# Mutating a minibinder against a bacterial carboxymuconolactone decarboxylase-like domain-containing protein

Target sequence: MRPAFTKDPLFKKGLRIRKALLGAQYIESRLDQADEYTWPFEELATKTAWGMIWGRPGLPRKVRSFLNLAAMTAMNMRHELKIHIRAALRNGLTRKEIAEALLHCTIYCGYPKGVDALRIMKEVYDELDAPKRSRASGTGKSRRR

Starting binder: MEKVEKVLEEKAEEQKQKGNSEAALIKLSSLLQSIIQGADLSDEEKDKAQELADEKVLEVMNR

The predicted pose of the binder on its target:
Amino acid sequence: MRPAFTKDPLFKKGLRIRKALLGAQYIESRLDQADEYTWPFEELATKTAWGMIWGRPGLPRKVRSFLNLAAMTAMNMRHELKIHIRAALRNGLTRKEIAEALLHCTIYCGYPKGVDALRIMKEVYDELDAPKRSRASGTGKSRRR
Amino acid sequence: MEKVEKVLEEKAEEQKQKGNSEAALIKLSSLLQSIIQGADLSDEEKDKAQELADEKVLEVMNR
Repeated sequence: MRPAFTKDPLFKKGLRIRKALLGAQYIESRLDQADEYTWPFEELATKTAWGMIWGRPGLPRKVRSFLNLAAMTAMNMRHELKIHIRAALRNGLTRKEIAEALLHCTIYCGYPKGVDALRIMKEVYDELDAPKRSRASGTGKSRRR
Repeated sequence: MEKVEKVLEEKAEEQKQKGNSEAALIKLSSLLQSIIQGADLSDEEKDKAQELADEKVLEVMNR
């Protein structure tokens, strides 16, 4: 049984946004795997990042995605960058816009971080363009290539 | 607002009939975002439209 706070309106709002942008199966898997040690993080992230920040009208989701791409590149957060490239596409960034954003980040974050970010971007694009076949993972982060 | 909501529902239903691959869901989500941001809506109306869009995307994900 999931913690009582999963019924809070803010948690429900954040969960809806999180699932819509990151994938419902992926997020439900994270929550199914959560335990007494990790539920505090899931509550924090779902309520604050997704419910309180991503749910604010002051910036379009597209603009918020640009900010995340820059932050993940600067912090060398490779796993999170891959996830947020997919979210950026869902938020209306084009493949070309994402490439331009990461190129821009190269100047301000350094060439090695920019090259790595562009490499990760191409991995995401290749995964999306690959012919459909029996994949073991529903998260979208693991591919046979 | 009513017009925008009908378009969001229509586009999601069309995609539901075509399938729910990751690439397809990305295209749907991107289209719904473009519709909402391009519409002459107040911030409150955009928030409500976005809530509907999220719900419809989730419905397509779970079909």

Every structure and every effect on binding here comes from computational prediction, not measurement.

## The binder's tail and the target's arginines

The first step is N62S, at the end of binder helix 3, where the asparagine has no steady contact with the target. The predicted consequence for complex formation: no real difference. Serine makes no lasting contact either, and the starting binder remains the working design.

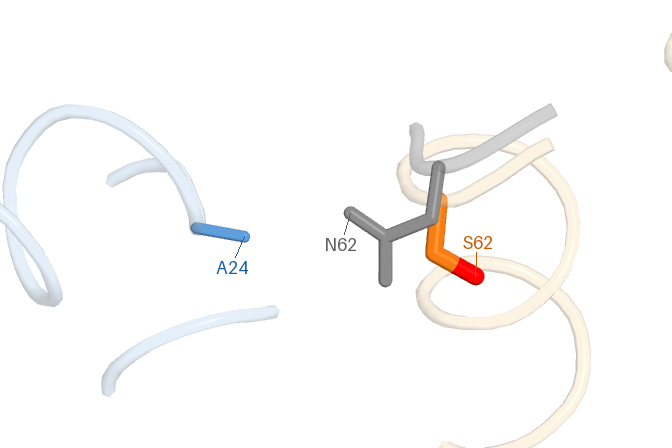
N62S near target A24, with the old side chain gray, the new one orange and the target blue. Here and below, any dashes link polar atoms that lie close in one sampled model; the description keeps to bonds found in a majority of the models.

Next is E22W, in binder helix 2. The glutamate packs against target R86 and L128 and forms a salt bridge with R86. Honestly, the mutant looks like a step backward in the prediction. The model cannot place it reliably, perhaps because tryptophan adds bulk and cannot pair with the arginine's charge. E22 stays.

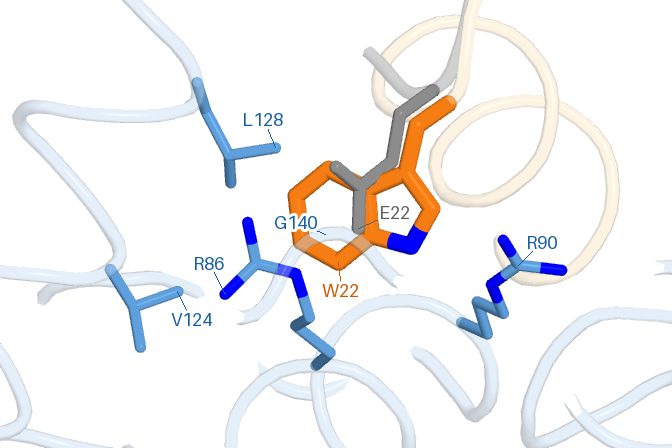
E22W laid onto the earlier pose, beside target R86, R90 and L128.

Q50M replaces a helix 3 glutamine that lies against target R61. The mutation likely makes a looser binder than the working design. No dependable binding mode emerges. Methionine has similar reach, so the arginine may prefer a neighbor that can accept a hydrogen bond.

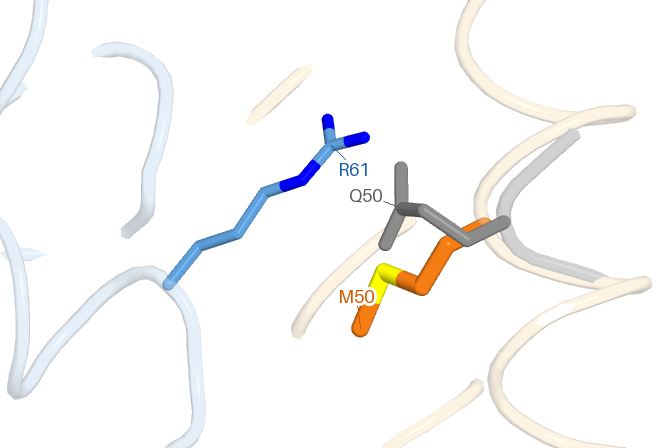
Q50M overlaid on the earlier pose, with target R61.

E22D shortens the binder side chain that meets target R86 and L128. The computed effect on binding is a loss, and the binder's placement becomes uncertain. Since aspartate keeps the charge, I suspect that glutamate's reach matters too.

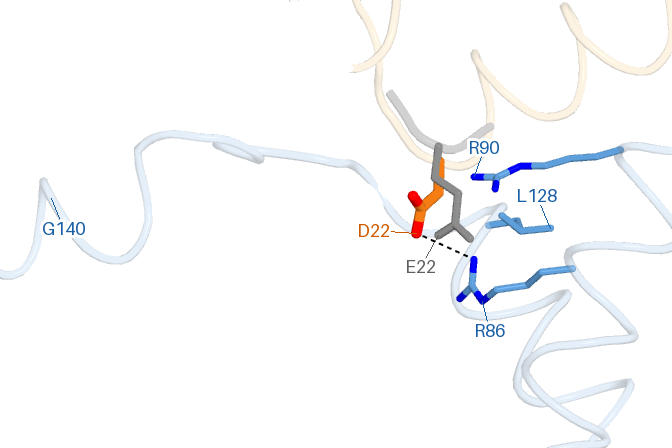
E22D with target R86, R90 and L128.

## Helix 3 and the surrounding surface

L58I changes a helix 3 leucine that rests on target R16 and K19. Frankly, this looks like a large predicted improvement, and it becomes the working design. Isoleucine touches the same residues, while binder Q33 gains packing on target R61 and a hydrogen bond to N91, and binder M61 reaches target G23. Branching closer to the backbone may seat the helix better against the aliphatic stems of R16 and K19.

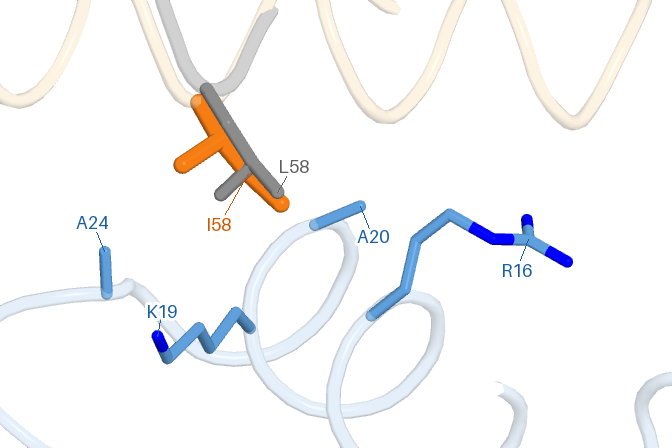
L58I among target R16, K19, A20 and A24.

The next step combines I26T, S29A and Q50E. In helix 2, binder I26 contacts target L89 and L128 and binder S29 contacts target R90, while Q50 lies against target R61. The trio is expected to bind far more loosely, and is dropped. The model finds no convincing arrangement. A polar threonine may suit the two leucines poorly, but the mutations cannot be judged separately.

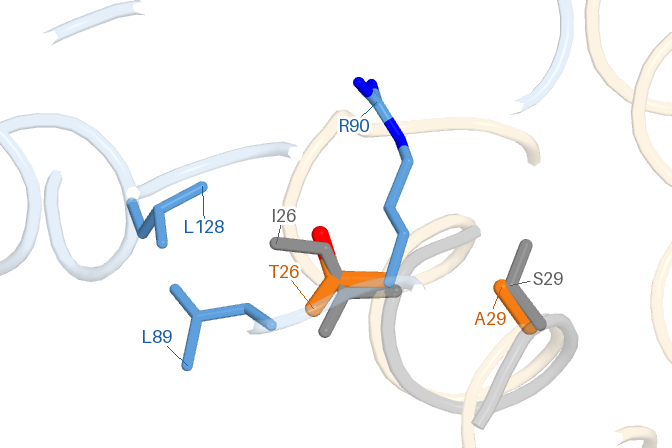
I26T and S29A with target L89, R90 and L128.

Q15H, A24D and D47E then arrive together. Binder Q15, in helix 1, and A24, in helix 2, have no stable target contacts, and D47, in helix 3, only grazes target G55. The predicted result for the complex is a gain, so all three carry forward.

H15 and D24 remain off the interface, while the longer E47 reaches target P57. Binder S29 now hydrogen-bonds to the target R90 backbone, Q50 hydrogen-bonds to target R61, and I58 adds target A20, although binder Q33 loses the contacts it recently gained. The extra reach at position 47 may help, but no single mutation can take the credit.

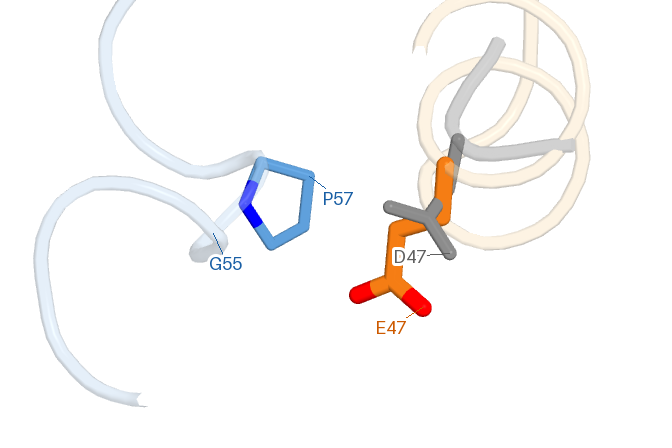
D47E beside target G55 and P57.

L25Q replaces a helix 2 leucine with no persistent target contact. The mutant looks like an improvement in the model and joins the working design. The glutamine makes no steady contact either, so the effect is presumably indirect. Binder E22 gains a salt bridge to target R90, and I26 packs against that arginine. Binder E47 trades target P57 for a salt bridge with K13, and S29 loses its hydrogen bond.

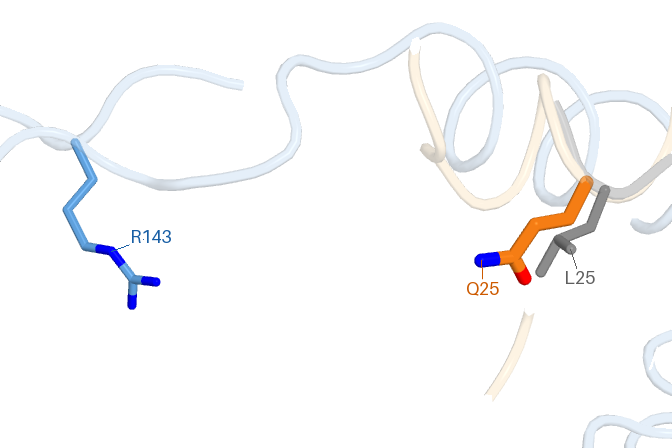
L25Q with target R143.

## Along helices 2 and 3

S29Y puts a large ring in place of the binder serine lying against target R90. It likely makes a much looser binder, and is not kept. The tyrosine packs on target A20, L21 and R90 and hydrogen-bonds to R61. Binder Q33 trades packing on target N91 for hydrogen bonds to N91 and the R90 backbone, while binder Q50 loses its bond to target R61. The ring may crowd the interface and displace Q50, so added contacts need not mean a better fit.

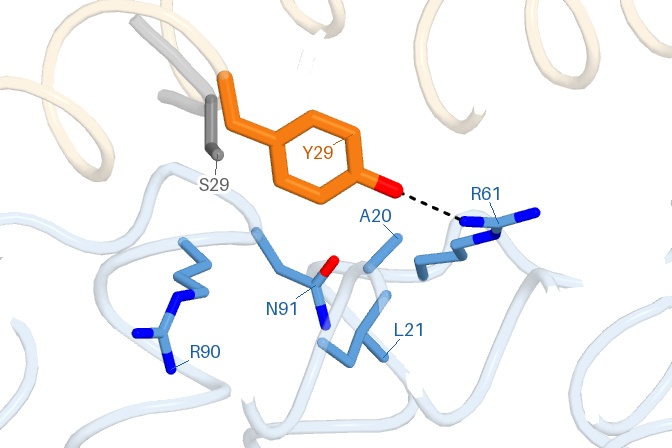
S29Y among target A20, L21, R61, R90 and N91.

S30D, E51F and I58V make up the next step. Binder S30 shares a backbone-to-backbone hydrogen bond with target R90, E51 leans on target R16, and I58 covers target R16, K19 and A20. The modelled consequence for binding: a large loss. The complex is too uncertain to read. Valine may underfill the isoleucine's site, but either companion mutation could be responsible.

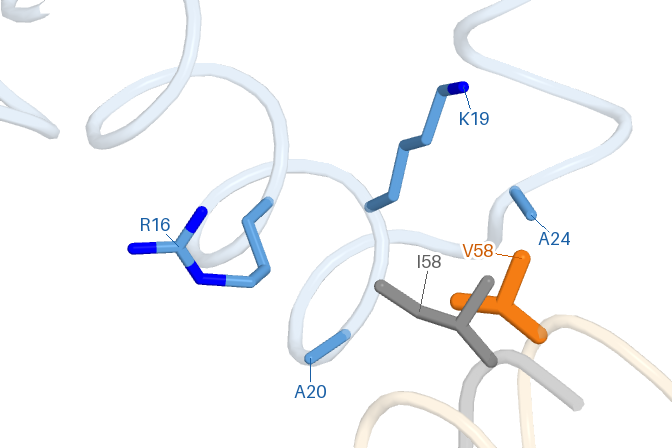
I58V with target R16, K19, A20 and A24.

N20Y sits in the binder loop before helix 2, where the asparagine has no regular target partner. Honestly, the prediction looks like a step backward. Tyrosine finds no partner either, so the contacts do not explain this one.

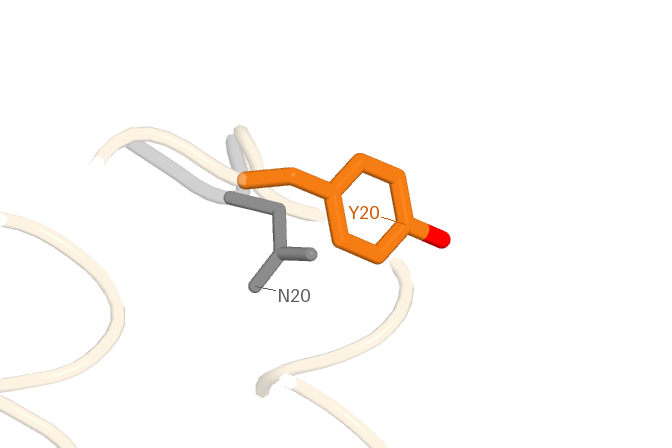
N20Y, with no target residue close enough to draw.

M61F changes the helix 3 methionine that spreads across target A20, G23, A24 and R90. It probably loosens binding relative to the working design, by the model's account. Phenylalanine merely brushes target Q25. Binder E22 loses its salt bridge to target R90, I26 its packing there, and I58 its contact with target A20. Binder Q25 and Q37 pick up target R90 and K62, respectively, apparently without compensating. A rigid ring may be unable to follow this surface as methionine does.

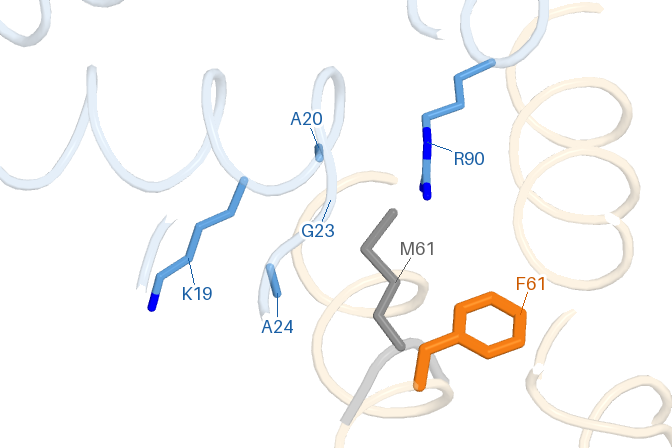
M61F near target K19, A20, G23, A24 and R90.

S21F, Q50S and E51M follow. Binder loop residue S21 just grazes target K132, Q50 packs and hydrogen-bonds with target R61, and E51 touches target R16. The computed outcome for the complex is a heavy loss, with no trustworthy placement. Serine is probably too short to replace the glutamine, which would fit the Q50M result, though its share is unknown.

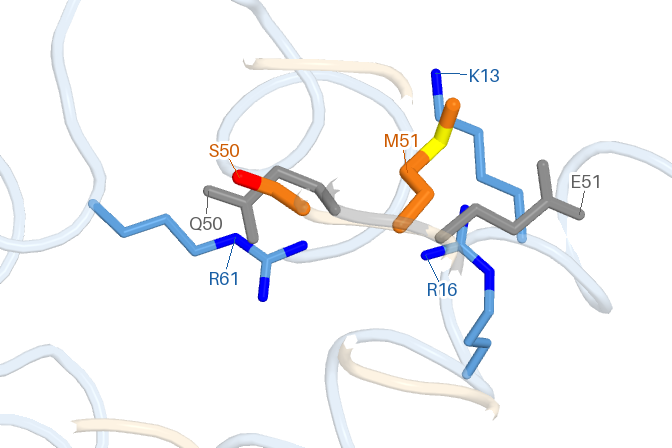
E51M and Q50S laid onto the earlier pose, with target K13, R16 and R61.

E51L, D54T and E55P all fall in helix 3. Binder E51 lies against target R16, and E55 hardly reaches it. D54 packs on target R16 and A20 and forms salt bridges with R16 and R61. As modelled, this looks like a big step backward, and the binding mode is unresolved. Stripping acids from a basic patch and putting proline in a helix are both plausible causes.

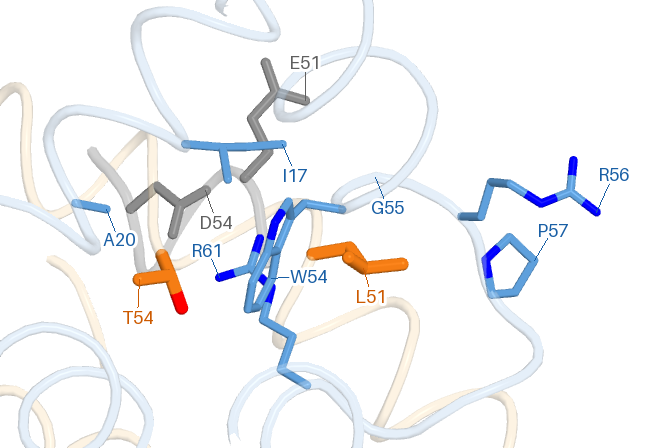
D54T and E51L near target I17, A20, P57 and R61.

## The basic patches and the surface around target A20

The next step joins E22S, Q33Y and D54N. Binder E22 pairs with target R86 and R90 and touches L128, Q33 rests on target N91, and D54 pairs with target R16 and R61. The combination is expected to make a far looser binder. It settles nowhere with confidence, possibly because both acidic anchors disappear, although the tyrosine may contribute.

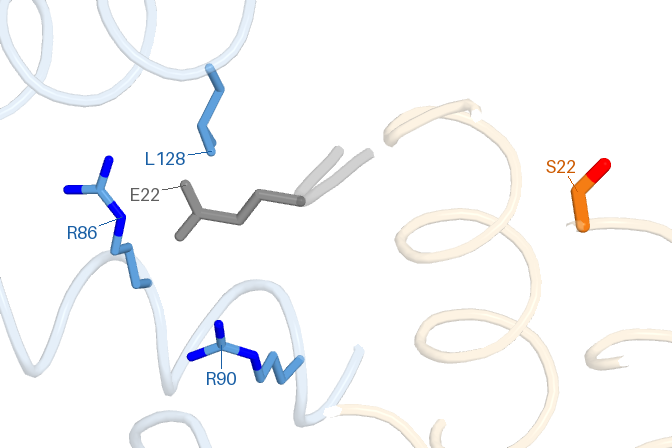
E22S overlaid on the earlier pose, with target R86, R90 and L128.

I58E puts a charge where the binder's isoleucine packs on target R16, K19 and A20. The predicted effect on complex formation: a large loss. Glutamate does form salt bridges with target R16 and K19, but binder E51 loses its packing on R16 and D54 its salt bridge there. Binder E22 also loses its bridge to target R90, which hydrogen-bonds to binder Q25 instead. The new acid seems to compete with its neighbors while giving up useful hydrophobic packing.

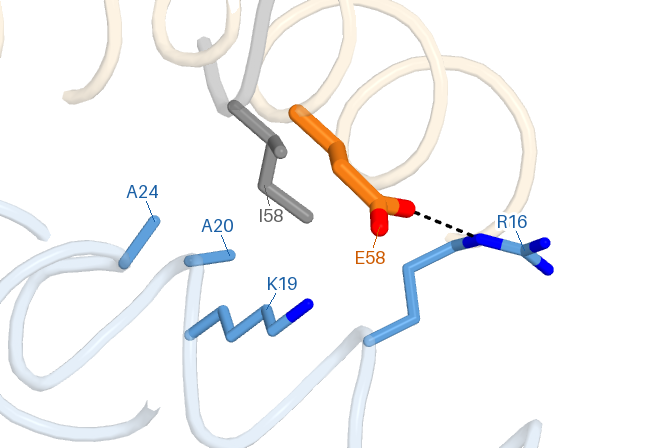
I58E facing target R16, K19, A20 and A24.

E22I swaps out the binder glutamate that packs on target R86 and L128 and pairs with R86 and R90. This looks like a setback for predicted binding. Isoleucine only skims those residues. Together with tryptophan and aspartate, it suggests that the site needs both negative charge and length.

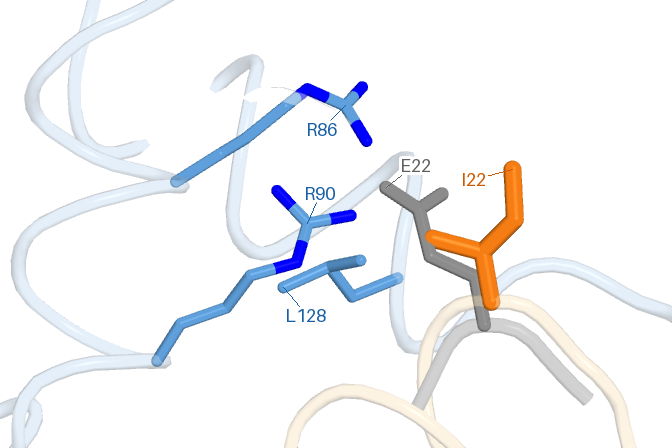
E22I beside target R86, R90 and L128.

M61L replaces the binder methionine lying across target A20, G23, A24 and R90. The model suggests a much looser binder than the working design. Leucine keeps only A24. Binder E22 and I26 lose their links to target R90, which hydrogen-bonds to binder Q25 and S29 instead, and E47 slips from target K13 back to P57. As with phenylalanine, hydrophobicity alone seems unable to replace a long, flexible chain.

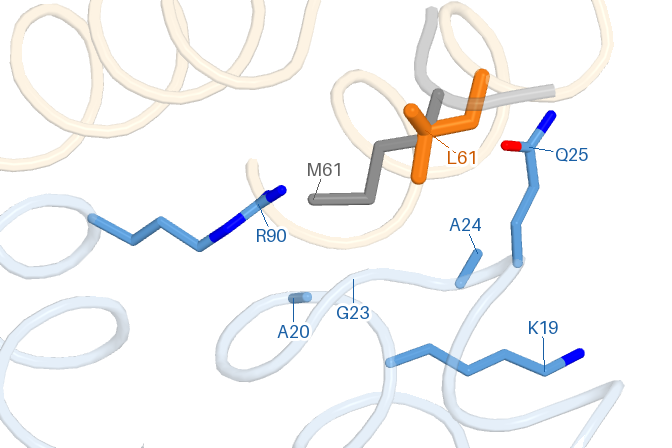
M61L near target A20, G23, A24 and R90.

## The interface as a whole

The best design carries Q15H, A24D, L25Q, D47E and L58I. It is predicted to bind far better than the starting binder, with a confidently modelled interface.

Its sequence: MEKVEKVLEEKAEEHKQKGNSEADQIKLSSLLQSIIQGADLSDEEKEKAQELADEKVIEVMNR

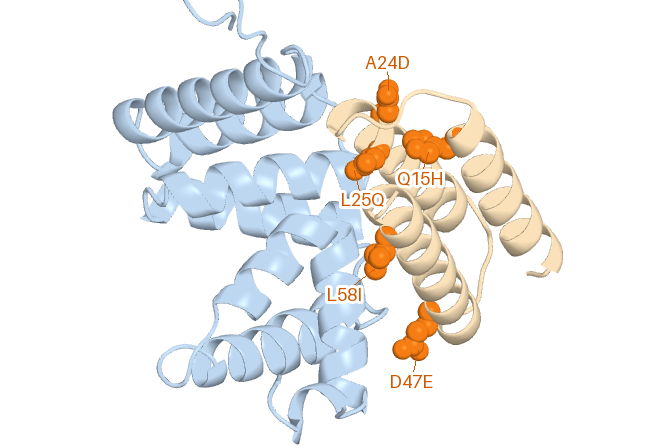
The final complex, with the target pale blue, the binder pale orange and the mutated side chains as orange spheres.

The predictions favor a binder that meets this target's basic residues with well-placed acids and packs closely between them. On binder helix 2, that means glutamate at 22 for target R86 and R90, and a small residue at 29. The best design also keeps hydrophobic I26 against target L89 and L128, and the backbone bond from S30 to target R90.

On helix 3, the predictions favor glutamine at 50 for target R61, isoleucine at 58 over target R16, K19 and A20, and flexible methionine at 61 across target A20, G23 and A24. Binder D54, bridging target R16 and R61, and E47, paired with target K13, look worth keeping, though neither is tested alone. Away from direct contact, glutamine is preferred to leucine at binder position 25.

The changes to avoid are aromatic bulk at binder positions 22, 29 and 61, a shorter or uncharged residue at 22, leucine at 61, and an acid at 58, even though it makes salt bridges.